# A helical minibinder against a heavy-metal-associated domain

A histidine on a short helical stretch, between two nearby cysteines, marks this site on a heavy-metal-associated domain-containing protein from Maribellus. The binder is an 87-residue minibinder. All structures, and all gains or losses in binding, are computed, not measured.

Target: MKKVLFLLLAIGLFACGSAEKKTDAKSAAAAEVTEVSLSIGGMTCEHCVMSVEKGIGSLEGIEAVKVTLSDSTAVVKYNASVLKLDDIKEAVKKRGYEVKSTE

Starting binder: SERLRRIREKFERLAEAARNLGFTSEKFKRFARGARRDMDEAIRQENDELARENLDIFIEYVREYAARGGLSASSRAELEAFIADAQ

Backbone model:
Amino acid sequence: MKKVLFLLLAIGLFACGSAEKKTDAKSAAAAEVTEVSLSIGGMTCEHCVMSVEKGIGSLEGIEAVKVTLSDSTAVVKYNASVLKLDDIKEAVKKRGYEVKSTE
Amino acid sequence: SERLRRIREKFERLAEAARNLGFTSEKFKRFARGARRDMDEAIRQENDELARENLDIFIEYVREYAARGGLSASSRAELEAFIADAQ
């Protein structure tokens, strides 16, 4: 699996005119990408890892997810203005795994 | 649901086909056990969508595992027929 680092910029951009109009990009979805590390119990195989990656990766607001079997962790980058940590935890639990801790 | 039952049957048929074609390494068995656990959880939840995804993950792995070699052309063709049925 390739590592993909995306810095997403979501900007309401008013470039429609050469008028010197400032963009009022309110704190729309652009700026709250954050990272969390979840320790996950019950992941003992590659099927488990792929299931967790699909569960987290399907959520709106996910920028990147990397699940590592050897230390049973998921490192997740997400847009906190769109998605809450609890939503990520729920996605893991819905696949039958336990979230033991978060950092 | 009837869809959930059909998905479970497809999983079982593919898993049996893989075993009959010699997919018996420790690595494959561990993956298959995990797939069964994930399938059983989807069934417990009565979650058709999760069951479908878990079967797709298993299909992907079976296909990748078979591609690493060792299967005759006829065995590979037989396996692909089971995969097509499971999709």
């Amino acid at each position: 699996m390739k590592k993909v680092l995306f810095l997403l910029l979501a900007i309401g951009l008013f470039a429609c005119g050469s008028a010197e109009k400032k963009t009022d990009a309110k704190s729309a979805a652009a700026a709250e990408v954050t990272e969390v590390s979840l320790s996950i119990g019950g992941m003992t195989c590659e099927h488990c890892v792929m299931s967790v990656e699909k569960g987290i990766g399907s959520l709106e607001g996910i920028e990147a997810v990397k699940v590592t079997l050897s230390d049973s962790t998921a490192v997740v980058k997400y847009n906190a203005s769109v998605l809450k940590l609890d939503d990520i935890k729920e996605a893991v639990k819905k696949r039958g795994y336990e979230v033991k801790s978060t950092e | 649901s009837e869809r959930l039952r059909r998905i479970r049957e497809k999983f079982e048929r593919l898993a049996e086909a893989a075993r009959n074609l010699g997919f018996t390494s420790e690595k494959f068995k561990r993956f298959a056990r995990g797939a069964r656990r994930d399938m059983d959880e989807a069934i417990r939840q009565e979650n058709d969508e999760l069951a479908r995804e878990n079967l797709d993950i298993f299909i992907e792995y079976v296909r990748e595992y078979a591609a690493r070699g060792g299967l005759s052309a006829s065995s590979r063709a037989e396996l692909e027929a089971f995969i097509a049925d499971a999709q």

At the start, binder Phe31, Ala35 and Asp38 on helix 2, with Asn54 and Ile57 on helix 3, surround target His47. Binder Glu41, Gln45, Leu50 and Glu53 meet the target from Lys94 to Gly96. Every mutation is in the binder, and each design is compared with the working design, the best so far.

## Around target His47

What does p.Gly34Ser + p.Glu41Tyr do on helix 2?

Result: A predicted loss. Gly34 only grazes target Cys45 and His47, whereas serine rests against Cys45. Tyr41 adds target Arg95 to the Gly96 contact that glutamate makes. Binder Glu60 gains a salt bridge to target Lys54, but Gln45 loses its hydrogen bond to the target's Lys94 backbone. Neither mutation can be blamed alone.

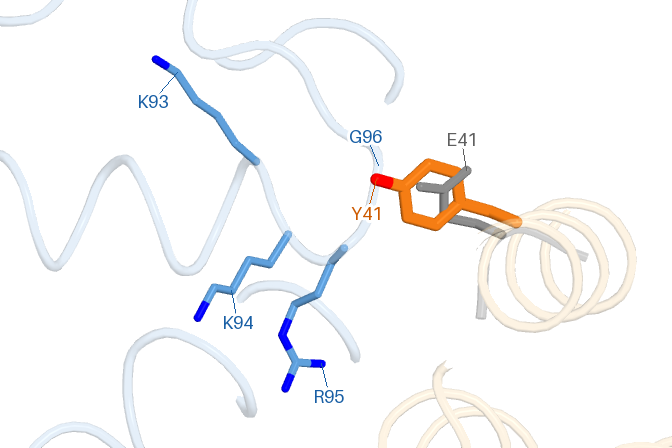
Binder p.Glu41Tyr near target Lys93 to Gly96, with the old side chain gray, the new one orange and target residues blue. Dashes in these pictures mark polar contacts in a single prediction; the text follows the consensus of the predictions, so the two can differ.

How does p.Gly34Trp + p.Glu53Tyr fare?

Result: A large predicted loss, with no reliable placement of the binder. Tryptophan may crowd target Cys45 and His47, while tyrosine lacks the charge behind Glu53's salt bridge to target Arg95.

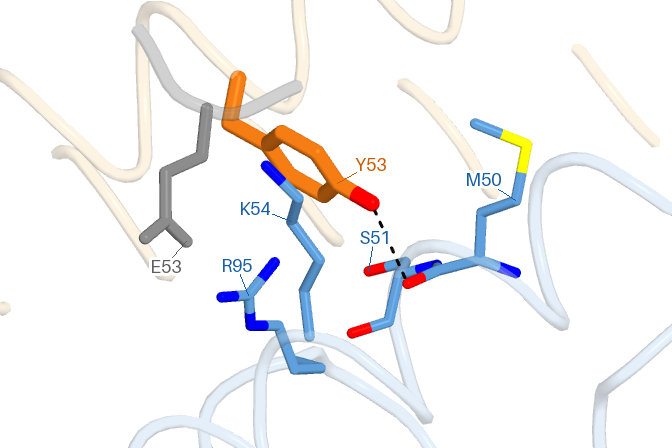
Binder p.Glu53Tyr near target Lys54 and Arg95.

What about p.Ala35Tyr + p.Tyr61Arg?

Result: The predicted loss is large, and the complex is uncertain. Ala35 lies against target His47, perhaps leaving no room for a ring. Tyr61, on helix 3, only brushes target Glu46, though its replacement may also contribute.

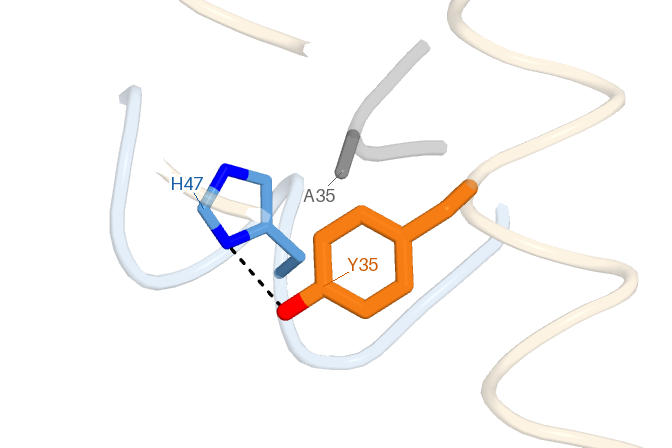
Binder p.Ala35Tyr beside target His47.

What follows from p.Phe31Tyr + p.Glu53Tyr + p.Glu60Arg?

Result: A large predicted loss, without a dependable bound model. Phe31 sits against target Glu46, His47 and Met50, where a hydroxyl may fit poorly. Replacing Glu53, the partner of target Arg95, and Glu60, which skims target Met50, also makes helix 3 more positive near basic residues.

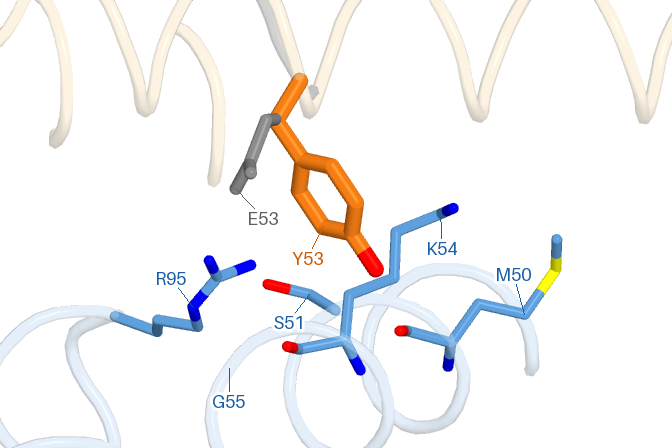
Binder p.Glu53Tyr, overlaid on the earlier pose, near target Lys54 and Arg95.

## The target's loops and adjoining helices

What happens with p.Arg37Phe alone?

Result: It brings a large predicted loss and leaves the docking unresolved. Arg37, on helix 2, hydrogen-bonds to target Thr44 and the Gly42 backbone. Phenylalanine's side chain cannot, which plausibly explains part of the cost.

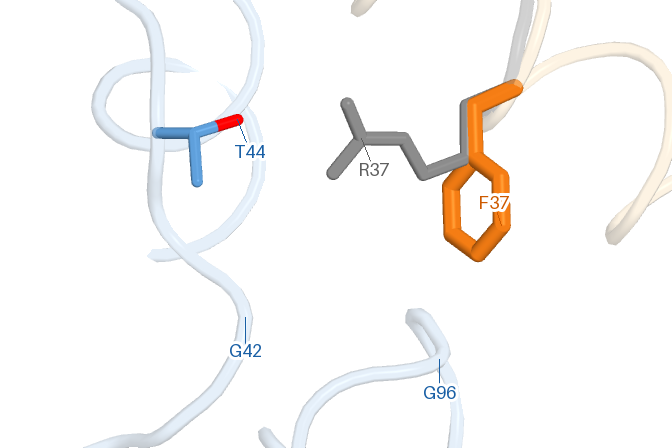
Binder p.Arg37Phe, overlaid on the earlier pose, near target Gly42 and Thr44.

Where does p.Phe31His + p.Ile57Arg + p.Phe58Tyr lead?

Result: To a large predicted loss, with no trustworthy arrangement. Ile57 spans target His47, Met50, Ser51 and Lys54, so arginine may spoil the packing and repel the lysine. Phe31 and Phe58, the latter hardly reaching target His47, also become more polar.

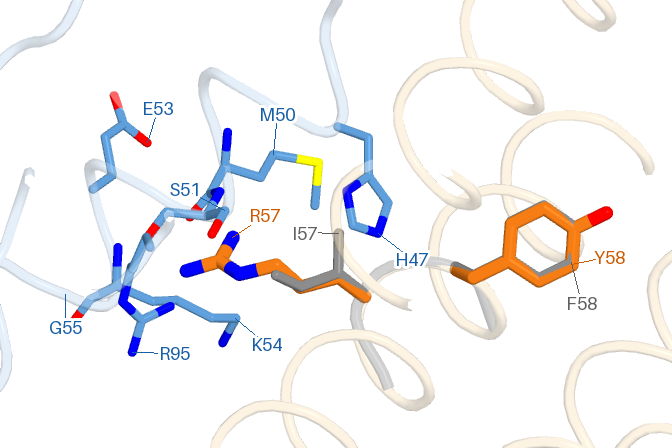
Binder p.Ile57Arg + p.Phe58Tyr, overlaid on the earlier pose, near target His47, Met50 and Lys54.

And p.Ala35Asp + p.Arg37Thr?

Result: The design takes a large predicted loss, and its placement is doubtful. Aspartate puts a charge where a methyl group meets target His47, and threonine is probably too short to reach target Gly42 and Thr44.

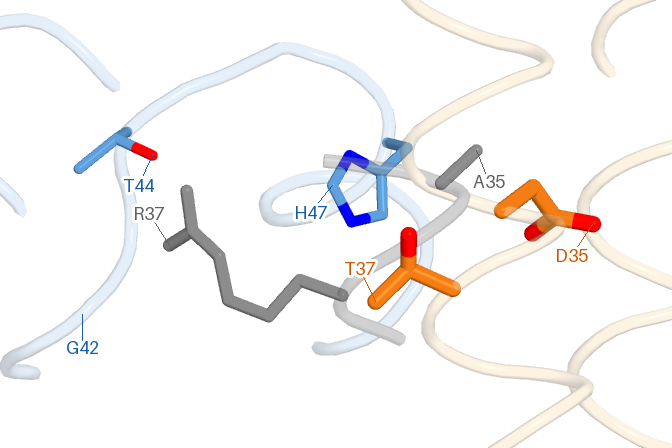
Binder p.Ala35Asp + p.Arg37Thr near target Gly42, Thr44 and His47.

What comes of p.Phe31Asn + p.Gln45Ile?

Result: A large predicted loss, with no settled complex. The ring against target His47 and Met50 goes, as does the amide bonded to the target's Lys94 backbone. Either could matter.

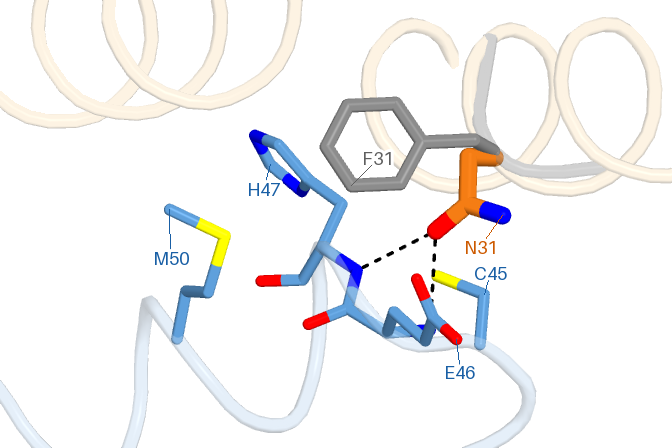
Binder p.Phe31Asn near target Glu46, His47 and Met50.

What does the charge reversal p.Glu41Arg do?

Result: It gives a predicted loss. Packing against target Gly96 becomes a hydrogen bond to its backbone, and binder Glu60 pairs with target Lys54. However, binder Arg37 and Gln45 lose their bonds to the backbones of target Gly42 and Lys94, apparently a poor trade.

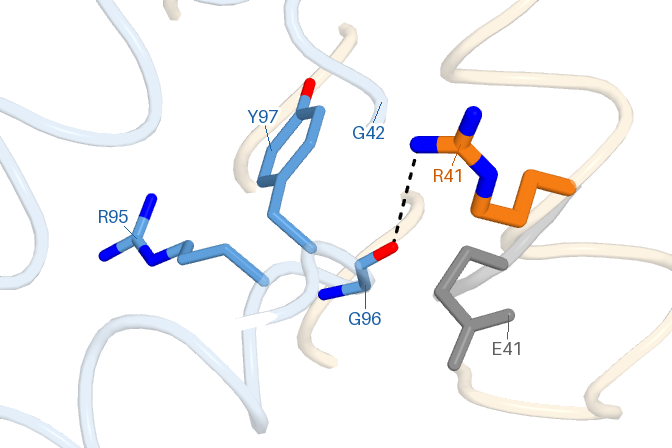
Binder p.Glu41Arg near target Gly42, Arg95 and Gly96.

How does p.Phe31Asn + p.Arg37Tyr compare?

Result: A predicted loss. Asn31 touches target Cys45 and His47 and bonds to the Glu46 and His47 backbones, but gives up Met50. Tyr37 finds no lasting partner in place of target Gly42 and Thr44. Binder Lys27 pairs with target Glu46, while binder Asn54 releases His47. The contacts do not explain why this costs less than p.Arg37Phe alone.

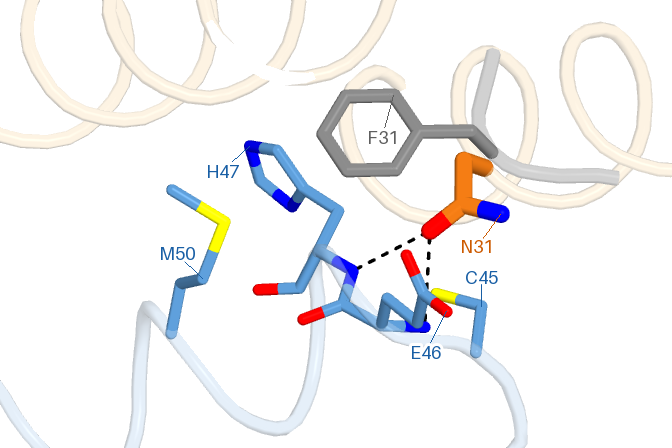
Binder p.Phe31Asn near target Cys45, Glu46, His47 and Met50.

## Target Lys54 and Arg95

What if p.Glu53Asp shortens the acid on helix 3?

Result: A predicted gain. Glu53 forms a salt bridge with target Arg95 alone, whereas Asp53 bridges both Arg95 and Lys54 and leans against the lysine. The shorter side chain seems to hold its charge between them. This becomes the working design.

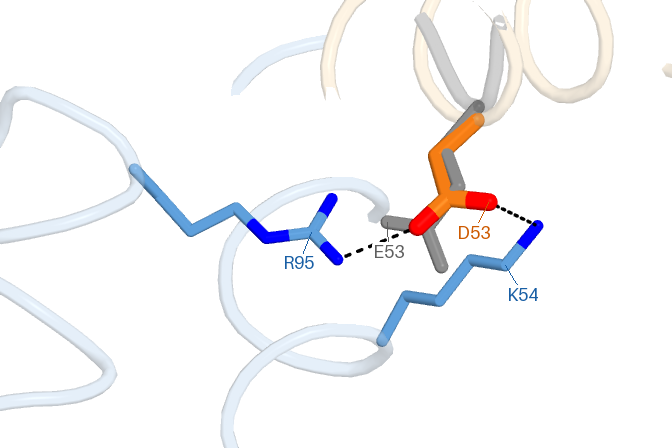
Binder p.Glu53Asp near target Lys54 and Arg95.

What does p.Glu41Tyr + p.Leu50Val do in this setting?

Result: The predicted gain is large. Tyr41 keeps the contact with target Gly96, adds Arg95 and hydrogen-bonds to the Lys93 backbone. Val50, like leucine, touches target Arg95, and binder Asp53 now packs there too, although Gln45 loses its bond to target Lys94. Tyr41 accompanies a loss when paired with Ser34, so its surroundings probably matter. Both mutations are carried forward, with neither credited alone.

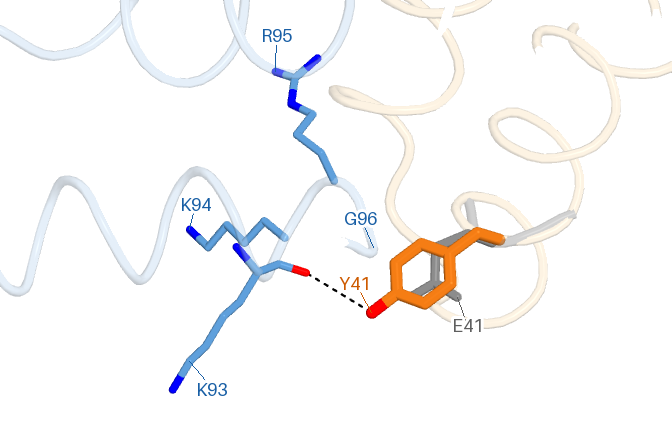
Binder p.Glu41Tyr near target Lys93, Arg95 and Gly96.

## From target His47 to Tyr97

How does p.Ala35Met + p.Asp56Tyr turn out?

Result: A large predicted loss, with the binder's position uncertain. Asp56, on helix 3, has no stable target contact, so crowding of target His47 by methionine is the likelier, though unproven, cause.

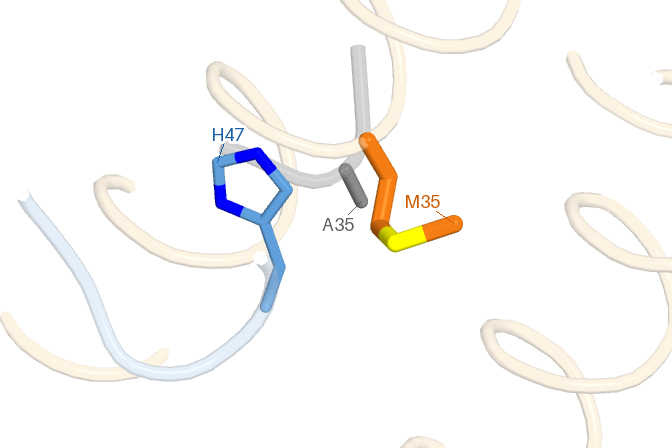
Binder p.Ala35Met beside target His47.

What about p.Arg37Leu + p.Val50Asp + p.Ile57Asn?

Result: These bring a large predicted loss and no credible complex. In the working design, Arg37 lies against target Tyr97 and makes a hydrogen bond that leucine cannot. The other mutations put polar groups where Val50 meets target Arg95 and Ile57 covers the His47 helix.

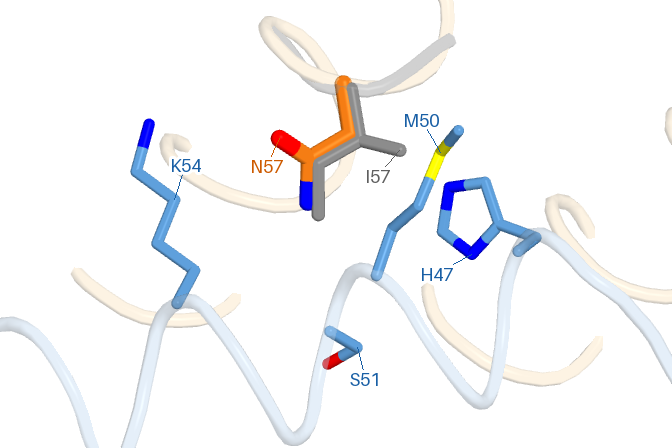
Binder p.Ile57Asn, overlaid on the earlier pose, near target His47, Met50, Ser51 and Lys54.

What is the effect of p.Asp53His + p.Asp56Met?

Result: A large predicted loss, with docking unreliable. Asp56 has no regular partner, but Asp53 bridges target Lys54 and Arg95. Removing both acids probably weakens the attraction to this basic patch.

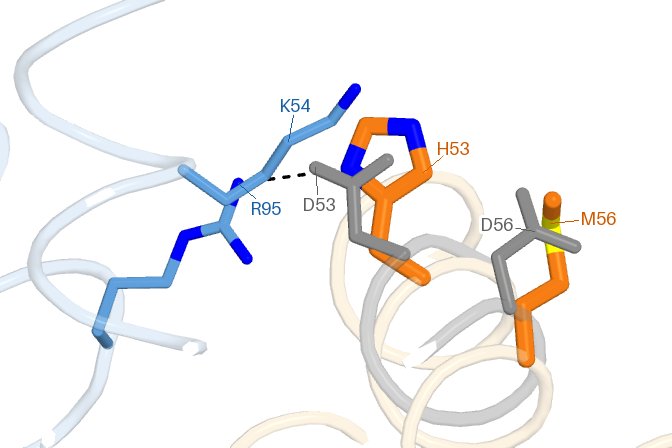
Binder p.Asp53His + p.Asp56Met near target Lys54 and Arg95.

Where does p.Arg37Trp + p.Asp38Thr + p.Val50Glu leave the design?

Result: With a large predicted loss and no clear bound position. Arg37 bonds to target Tyr97, and Asp38 to both His47 and Tyr97, a network that tryptophan and threonine are unlikely to reproduce. Glutamate also replaces valine's nonpolar contact with target Arg95.

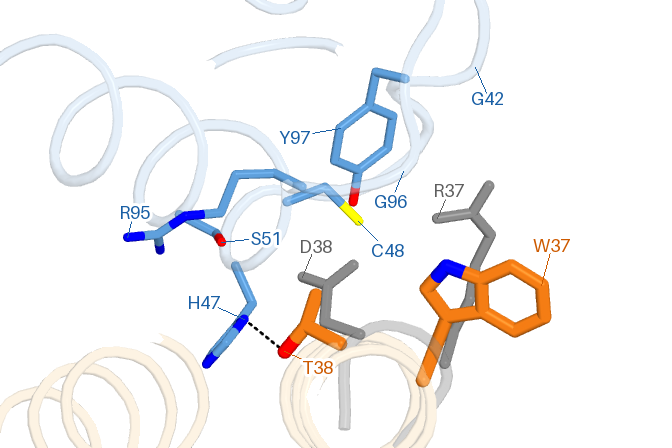
Binder p.Arg37Trp + p.Asp38Thr near target Gly42, His47 and Tyr97.

## The edge at target Lys94 and Arg95

What happens with p.Met39Ile + p.Val50Ala + p.Phe82Ile?

Result: There is a predicted gain. Ala50 retains valine's contact with target Arg95, while binder Tyr41 loses its bond to target Lys93. Positions 39, on helix 2, and 82, on helix 4, make no persistent target contact before or after. The contacts leave the gain unexplained. All three mutations join the working design.

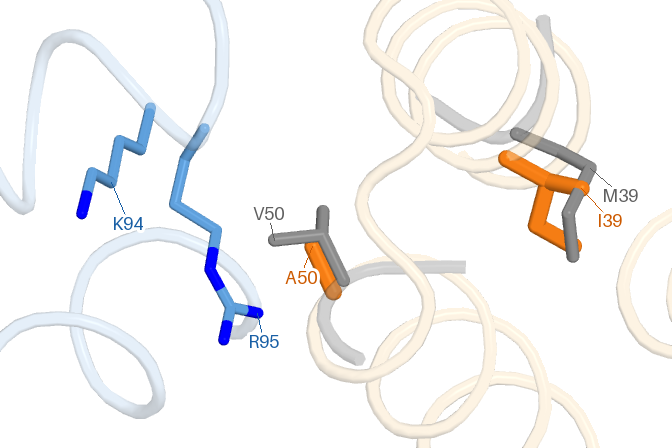
Binder p.Met39Ile + p.Val50Ala, shown with target Lys94 and Arg95.

What if p.Asp53Asn turns the acid into an amide?

Result: A large predicted loss, and the binder shifts. Asn53 still touches target Arg95 and bonds to the Lys94 backbone, but the Arg95 salt bridge and Lys54 contact disappear. Binder Tyr41 leaves target Arg95 and Gly96. New contacts from binder Asp38, Glu49 and Asn54 to target Tyr97, Lys94 and Arg95, respectively, do not compensate. As size hardly changes, charge is the likely cause.

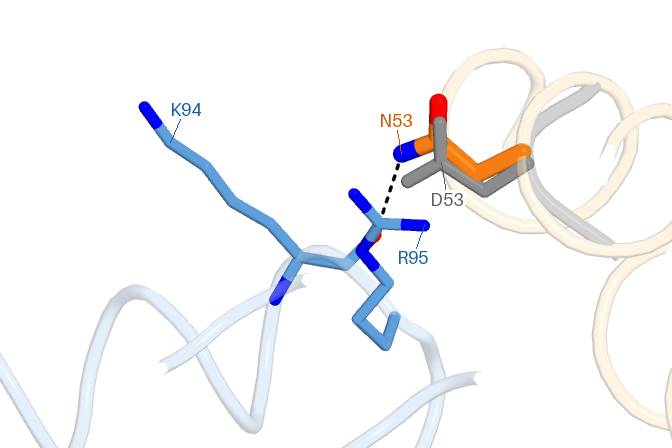
Binder p.Asp53Asn near target Lys94 and Arg95, with the old binder overlaid on the new pose.

## The whole interface

The best design carries p.Met39Ile + p.Glu41Tyr + p.Leu50Ala + p.Glu53Asp + p.Phe82Ile. It shows a large predicted gain over the start, with a confidently modelled interface.

Final binder: SERLRRIREKFERLAEAARNLGFTSEKFKRFARGARRDIDYAIRQENDEAARDNLDIFIEYVREYAARGGLSASSRAELEAIIADAQ

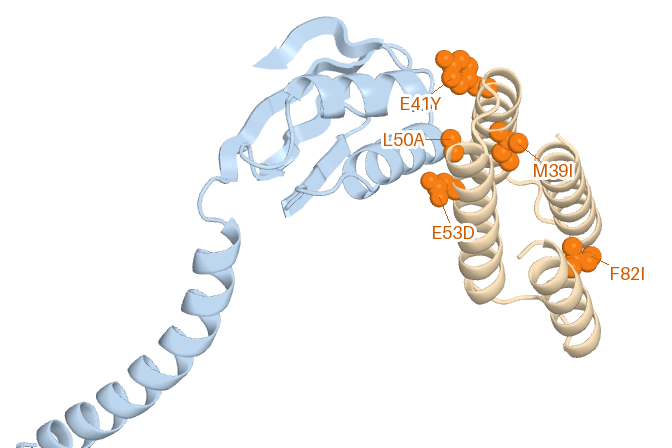
The final complex, with the target pale blue, the binder pale orange and side chains that differ from the start as orange spheres.

Around target His47, the predictions favor a binder with aromatic Phe31, small Ala35 and hydrophobic Ile57, alongside hydrogen bonds from Asp38 and the Asn54 backbone. Binder Arg37 and Asp38 supply polar partners for target Tyr97. Much of this evidence comes from combined mutations, so individual needs are inferred.

Around target Arg95, they favor a negative charge at binder position 53, preferably aspartate, together with Tyr41 and a small nonpolar residue at 50. They disfavor neutralizing position 53, replacing Arg37 or putting arginine at 41, as well as combinations that enlarge Gly34 or Ala35 or make positions 31, 50 or 57 more polar.